A minibinder against a Streptomyces kinase

The target is a serine/threonine-protein kinase from Streptomyces, or possibly one domain of it. The site is a largely nonpolar helical surface with neighboring loops and a few charged residues at its edges.

Target sequence: MLTEGENARLIAGRYRLDSRLGRGGMGVVWRTTDQLLGRRVAVKEMVLDPALSLDEARLQRERTLREARAAAQVKHPHIIVVHDVVEDGERPYIVMELVEGGSLADRPARTGPVDPAEAAGIGIALLGALRTAHAAGVLHRDLKPANVLLEAPGGRAVLTDFGIAQVSGATTLTATGTPRSP

Starting binder, 92 residues: MSESEDYLLEVAFFMIGFASQSYSYDDDDDDFAERKARIRGSPSFREALALYNRLLAQGMDDDDIARRLARPFIRLMEEAEEEERRRRRRRR

Backbone model:
Amino acid sequence: MLTEGENARLIAGRYRLDSRLGRGGMGVVWRTTDQLLGRRVAVKEMVLDPALSLDEARLQRERTLREARAAAQVKHPHIIVVHDVVEDGERPYIVMELVEGGSLADRPARTGPVDPAEAAGIGIALLGALRTAHAAGVLHRDLKPANVLLEAPGGRAVLTDFGIAQVSGATTLTATGTPRSP
Amino acid sequence: MSESEDYLLEVAFFMIGFASQSYSYDDDDDDFAERKARIRGSPSFREALALYNRLLAQGMDDDDIARRLARPFIRLMEEAEEEERRRRRRRR
């Protein structure tokens, strides 16, 4: 045992949080083992805004869960797959596919300037993803390199963090799926 | 079609900033709004938008749209990179 005091938390009796992948919008993302299916996944631990009252925090949690469940219904090659949404205690967790290639935010530091053709390809793939998500009523308002993952070199670009953008705008998701972009 | 323009602008701004490594994605940055407005008004962006709207109206799928938009977007990124070089020289 090389790490004393490190605790592997088990979420909802199923998901063992193994190590941090990074920080998402309103939470921490964990490399995780799904002990039921025997596979690795990513789990986003949602951190509620501490400035909210208890009633406001409860309402925000319920809204976040509803939006995460709606995002779980969206299927697109360039949108992250949401496998499950669970609660453990009063804290919500979003279980999603594990994408190990890191975010585009880290790419220039690793490999230098990005080829314009590659950047164009990624951007246009994300254009389709944004249209599909907005048609399903899942608004993503935070398009930046940190919210785009790469599956592998030359691989699929994957848009993430859908539910957080909806919550930060205080905008209620419409069931009809018509985008509301200012 | 203001929705398609907004989507394309967000993607263009993302790509240009990512490729050039010159943009801050901090919404408080004074240059953020100026760069978006410059991109929106550029001839290359207007050409890409016109093409995008035509392809959408034809019912073209995303893969075909991507192939058709690649060259306009590369031109847009090259123009934006040149503009950033000019701005850095003026500020020195």

All structures and binding outcomes here are computed, and none has been measured.

The binder's first helix lies along the site, with F14 and F18 near target L104 and P145, and V11 and M15 against the target helix that carries A119, G123 and L127. The binder's fourth helix covers target A120 and I124. Each mutant is made from the best design so far, the reference, and compared with it.

Changing Y to F at position 25, L to E at position 56 and F to V at position 73 makes predicted binding no different. F25 keeps the tyrosine's contacts with target K144 and P145, E56 forms a salt bridge with target R131, and V73 touches target A120 as well as I124. The changes could offset one another, and none is kept.

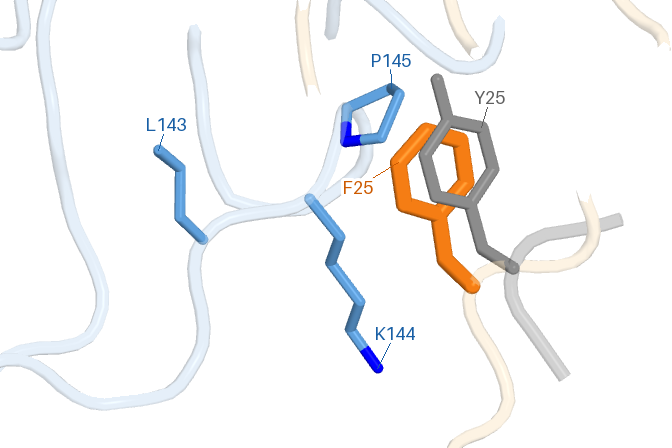
Y to F at binder position 25 near target L143, K144 and P145, with the old side chain gray, the new one orange and target residues blue. Each close-up shows one of several predicted models, with close polar atoms joined by dashes; the text counts only contacts that most of the models share.

The next mutant has D to L at position 6, A to S at position 66 and L to K at position 69, and its predicted binding is greatly diminished. Position 6 has no lasting contact either way. A66 and L69 both leaned on target I124, but S66 meets target G121 instead and K69 disengages. The binder moves, and its Y7 loses a hydrogen bond to target H134. Polar groups in place of the cover over I124 are a plausible cause, though the changes are not separated.

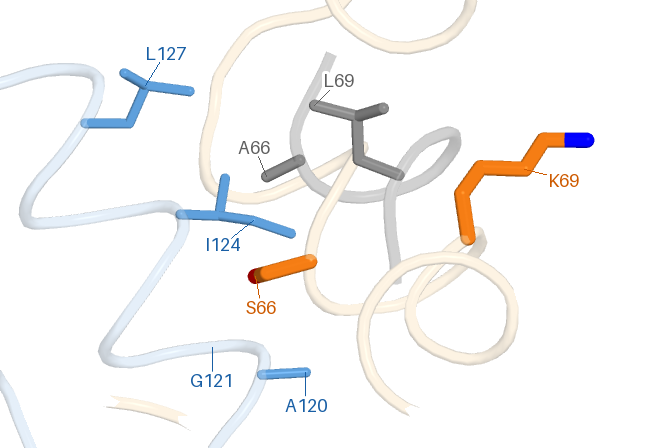
A to S at position 66 and L to K at position 69, with target A120, G121, I124 and L127.

With L to F at position 56, modelled binding stays put. In the binder's third helix, the leucine only grazes target R131, while the ring rests against it. The closer contact brings no evident gain, and leucine stays.

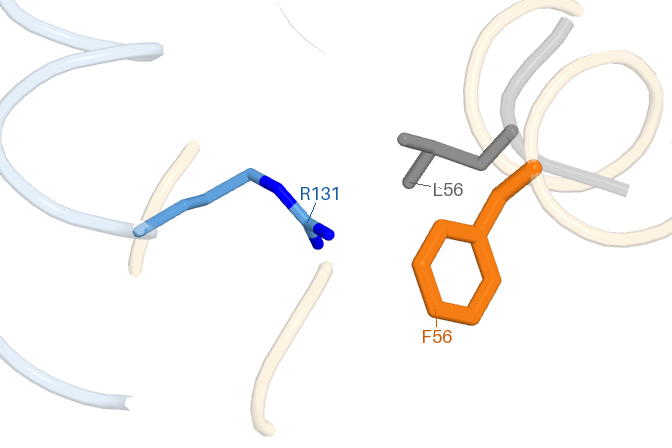
L to F at position 56, beside target R131.

According to the structural model, I to V at position 74 leaves binding unaffected. Shortening this fourth-helix side chain loosens its contact with target A117, which suggests that the contact contributes little. The reference is unchanged.

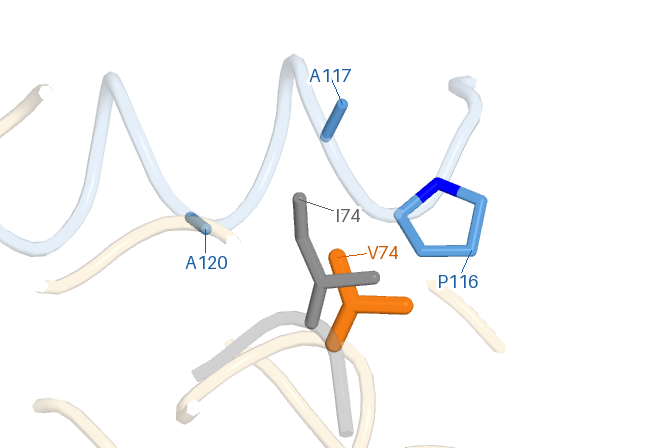
I to V at position 74, with target P116, A117 and A120.

For predicted binding, E to W at position 10 is detrimental. The glutamate only brushes target L143, whereas the indole lies against it. Binder Y7 trades target R131 for L130, and binder E3 gains a hydrogen bond to target H134. These contacts do not explain the loss.

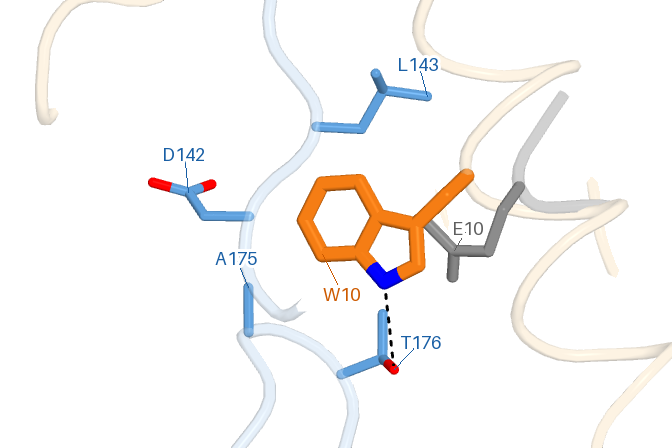
E to W at position 10, with target D142, L143, A175 and T176.

For the variant with F to H at position 73, the computed result is a loss relative to the reference. Both rings touch target I124, but histidine is more polar and probably a poorer partner for an aliphatic side chain. That fits the earlier tolerance of valine here.

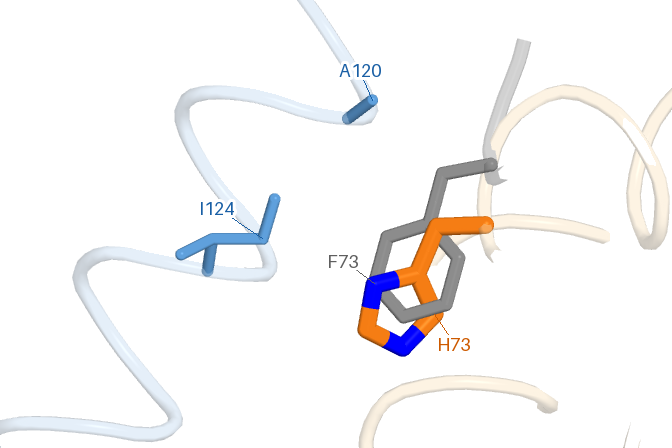
F to H at position 73, with target A120 and I124.

Changing M to I at position 15, Y to V at position 52 and M to W at position 77 makes predicted binding much weaker. In the reference, M15 covers target A119, A120 and G123, Y52 meets target L127, and M77 meets target P116 and A120. The mutant cannot be placed reliably on the target. Branching or bulk against that shallow surface may be responsible, but no single change can be blamed.

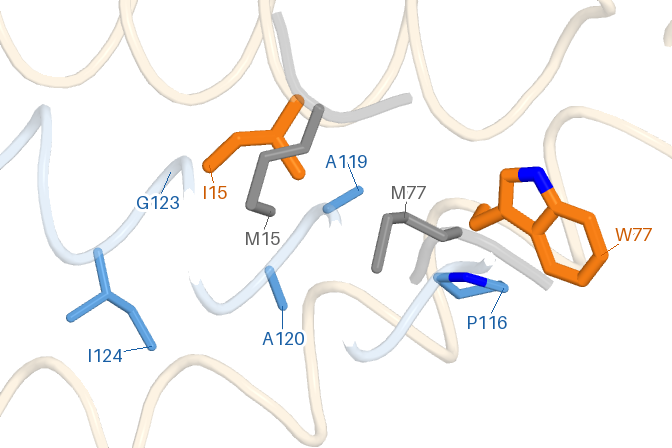
M to I at position 15 and M to W at position 77, with target P116, A119, A120, G123 and I124.

The following mutant carries F to L at position 18, and predicted binding is enhanced. The ring reached target L104, P108, V114 and P145, while leucine keeps L104 and V114. Binder I74 also leaves target A117. Despite touching less, the smaller side chain may fit this nonpolar recess more comfortably. This mutant becomes the reference.

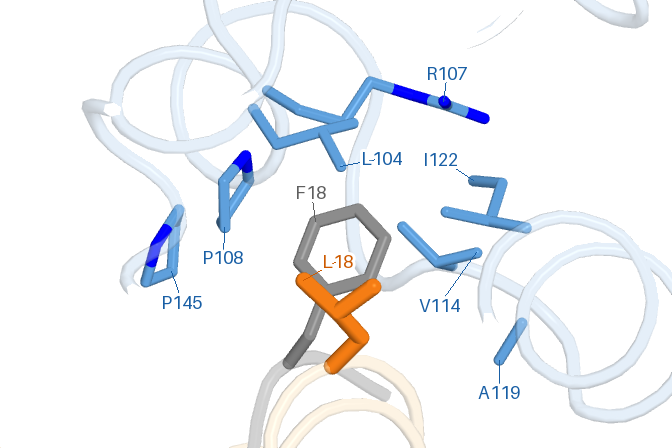
F to L at position 18, with target L104, P108, V114 and P145.

With Y to M at position 52, modelled binding holds level. Methionine makes only glancing contact with target L127, where the tyrosine sat firmly, and binder L8 loses that leucine too. The aromatic ring seems dispensable, but with no gain the tyrosine stays.

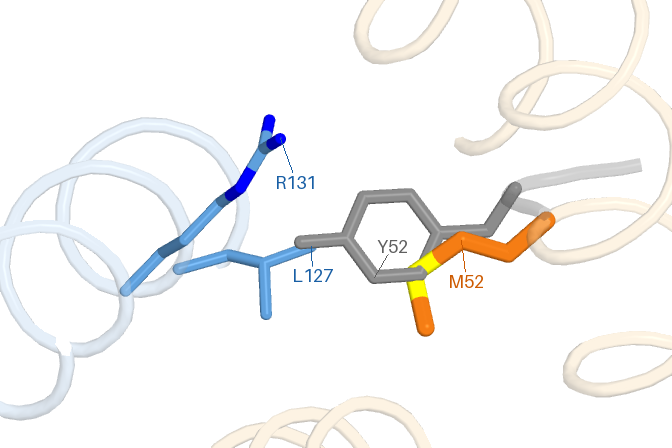
Y to M at position 52, with target L127 and R131.

In the model, M to W at position 15 sharply decreases binding. Methionine touches target A119 in the current reference; tryptophan adds target A120 and a hydrogen bond to the A119 backbone. Meanwhile binder Y7 loses target R131, and binder D62 switches its hydrogen bond from target H76 to T132. A large ring against such small residues probably keeps the helices from seating properly.

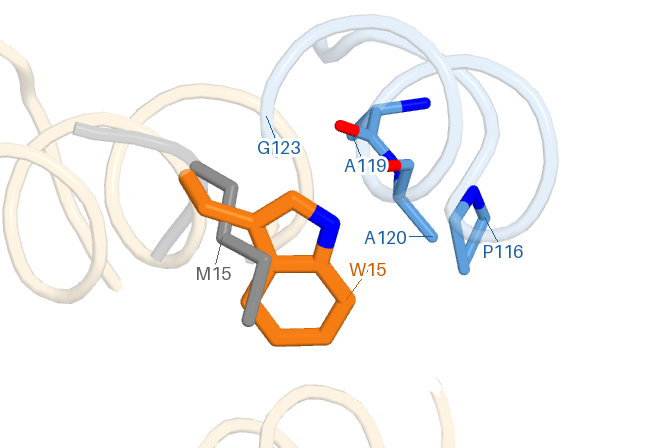
M to W at position 15, with target P116, A119, A120 and G123.

For predicted binding, F to R at position 73 is severely detrimental. The phenylalanine now lies across target A120, I124 and L127, and with arginine no dependable complex emerges. Burying a charge on this patch is likely costly, extending the trend seen with histidine.

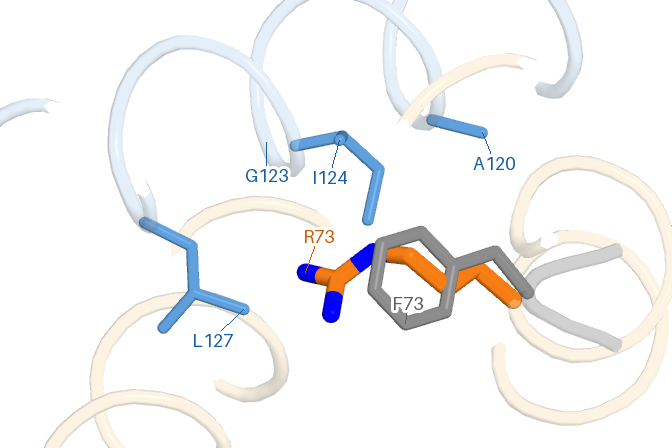
F to R at position 73, with target A120, G123, I124 and L127.

For Y to G at position 7, the computed result is parity with the reference. The tyrosine's contacts with target R131 and H134 vanish, including the hydrogen bond, leaving a faint touch on target L127. Those interactions apparently matter less than their appearance suggests. The change is not kept.

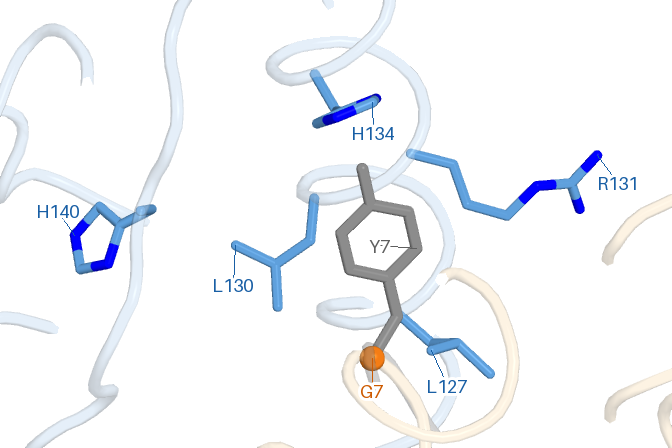
Y to G at position 7, with target L127, L130, R131 and H134.

Changing L to K at position 8, M to F at position 15 and Q to L at position 21 makes predicted binding far weaker. K8 abandons target L127, F15 leaves target A119 and just reaches L127, and position 21 moves from target P113 to L104 and P145. The binder sits differently, and its V11 loses target G123. Another ring at position 15 is suspect given the tryptophan result, although the other changes may contribute.

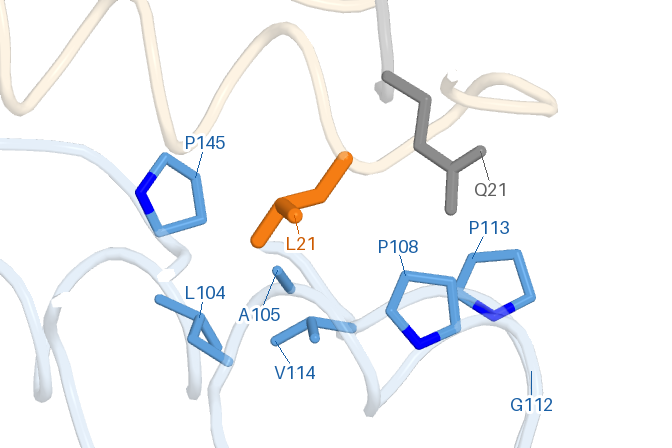
Q to L at position 21, with target L104, P108, P113 and P145.

In the mutant with D to Y at position 6, predicted binding is enhanced. The aspartate has no regular partner, and the tyrosine only skims target R141. Binder E10 also ceases to sit close to target D142, which may ease repulsion between the acids, but the contacts offer no firm explanation. This is the new reference.

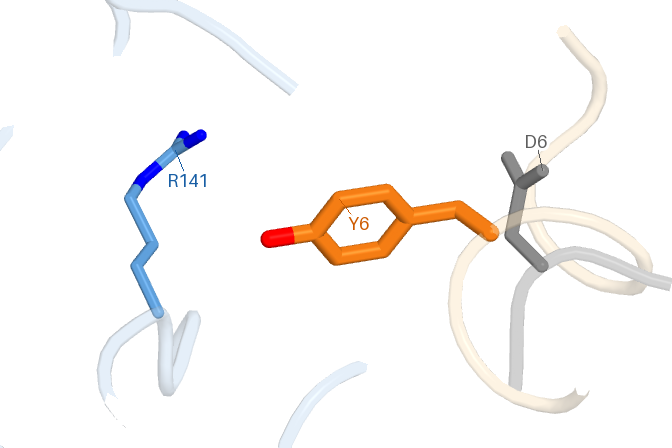
D to Y at position 6, near target R141.

With Y to L at position 7, M to A at position 15 and D to E at position 62, modelled binding goes up. L7 gives up the hydrogen bond to target H134 but lies against target L130, R131 and H134. A15 still touches target A119, and binder A19 now reaches target P116, as though the helix settles closer. E62 replaces a salt bridge to target R131 with a hydrogen bond to target H76 and contact with G128. The credit cannot be divided, and all three changes are carried forward.

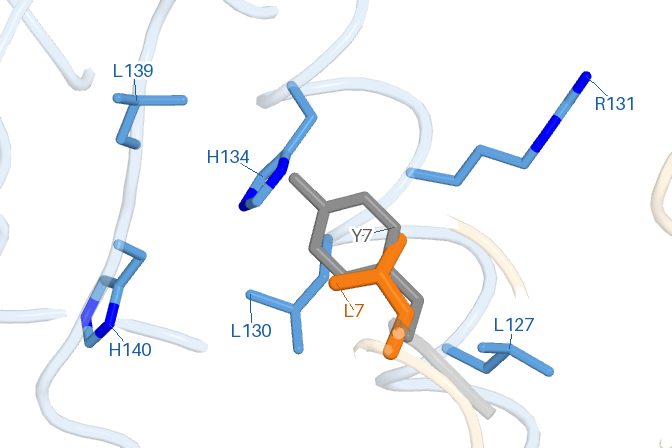
Y to L at position 7, with target L127, L130, R131 and H134.

According to the model, F to Y at position 32 leaves binding unaffected. This second-helix position makes no persistent target contact with either ring, so the hydroxyl has no evident partner there. Phenylalanine stays.

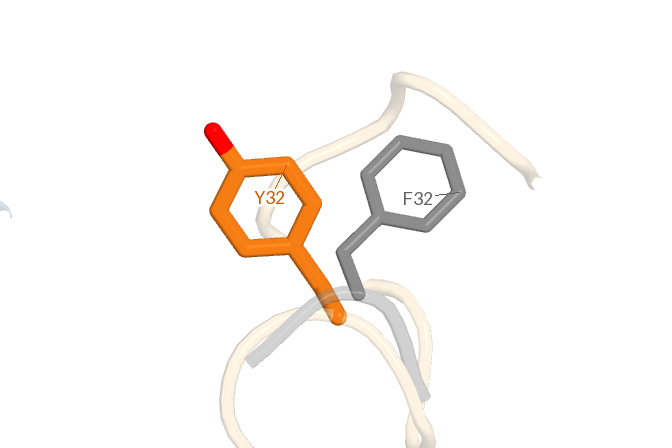
F to Y at position 32, with no target residue close enough to be drawn.

The best design therefore carries Y6, L7, A15, L18 and E62. Its interface is modelled with confidence, and it is predicted to bind far better than the start.

Final binder: MSESEYLLLEVAFFAIGLASQSYSYDDDDDDFAERKARIRGSPSFREALALYNRLLAQGMDEDDIARRLARPFIRLMEEAEEEERRRRRRRR

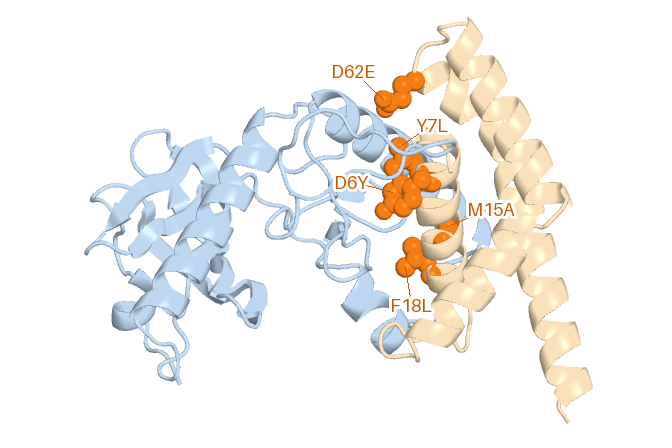
The final complex, with the target pale blue, the binder pale orange and side chains that differ from the start as orange spheres.

The predictions favor a closely fitting nonpolar face on the binder's first helix. V11 lies over target G123, L126 and L127, and F14 sits among target L104, L126, L143, K144, P145 and V148, though neither binder residue was varied. Leucine is preferred to phenylalanine at position 18, where the final model also shows a backbone hydrogen bond to target V114. Position 15, facing target A119, accommodates alanine or methionine, while every mutant with a ring there fares badly.

On the fourth helix, the predictions favor nonpolar cover over target P116, A120 and I124, supplied by F73 and M77. Avoid histidine and especially arginine at position 73, and be wary of polar replacements at positions 66 and 69. Toward the edge, tyrosine is favored at position 6 and tryptophan disfavored at position 10. L7 and E62 are supported only in combination with A15, and positions 52, 56 and 74 tolerate some variation. Throughout, added bulk or an extra hydrogen bond is a poorer guide to predicted binding than a side chain whose size and polarity match the surface beneath it.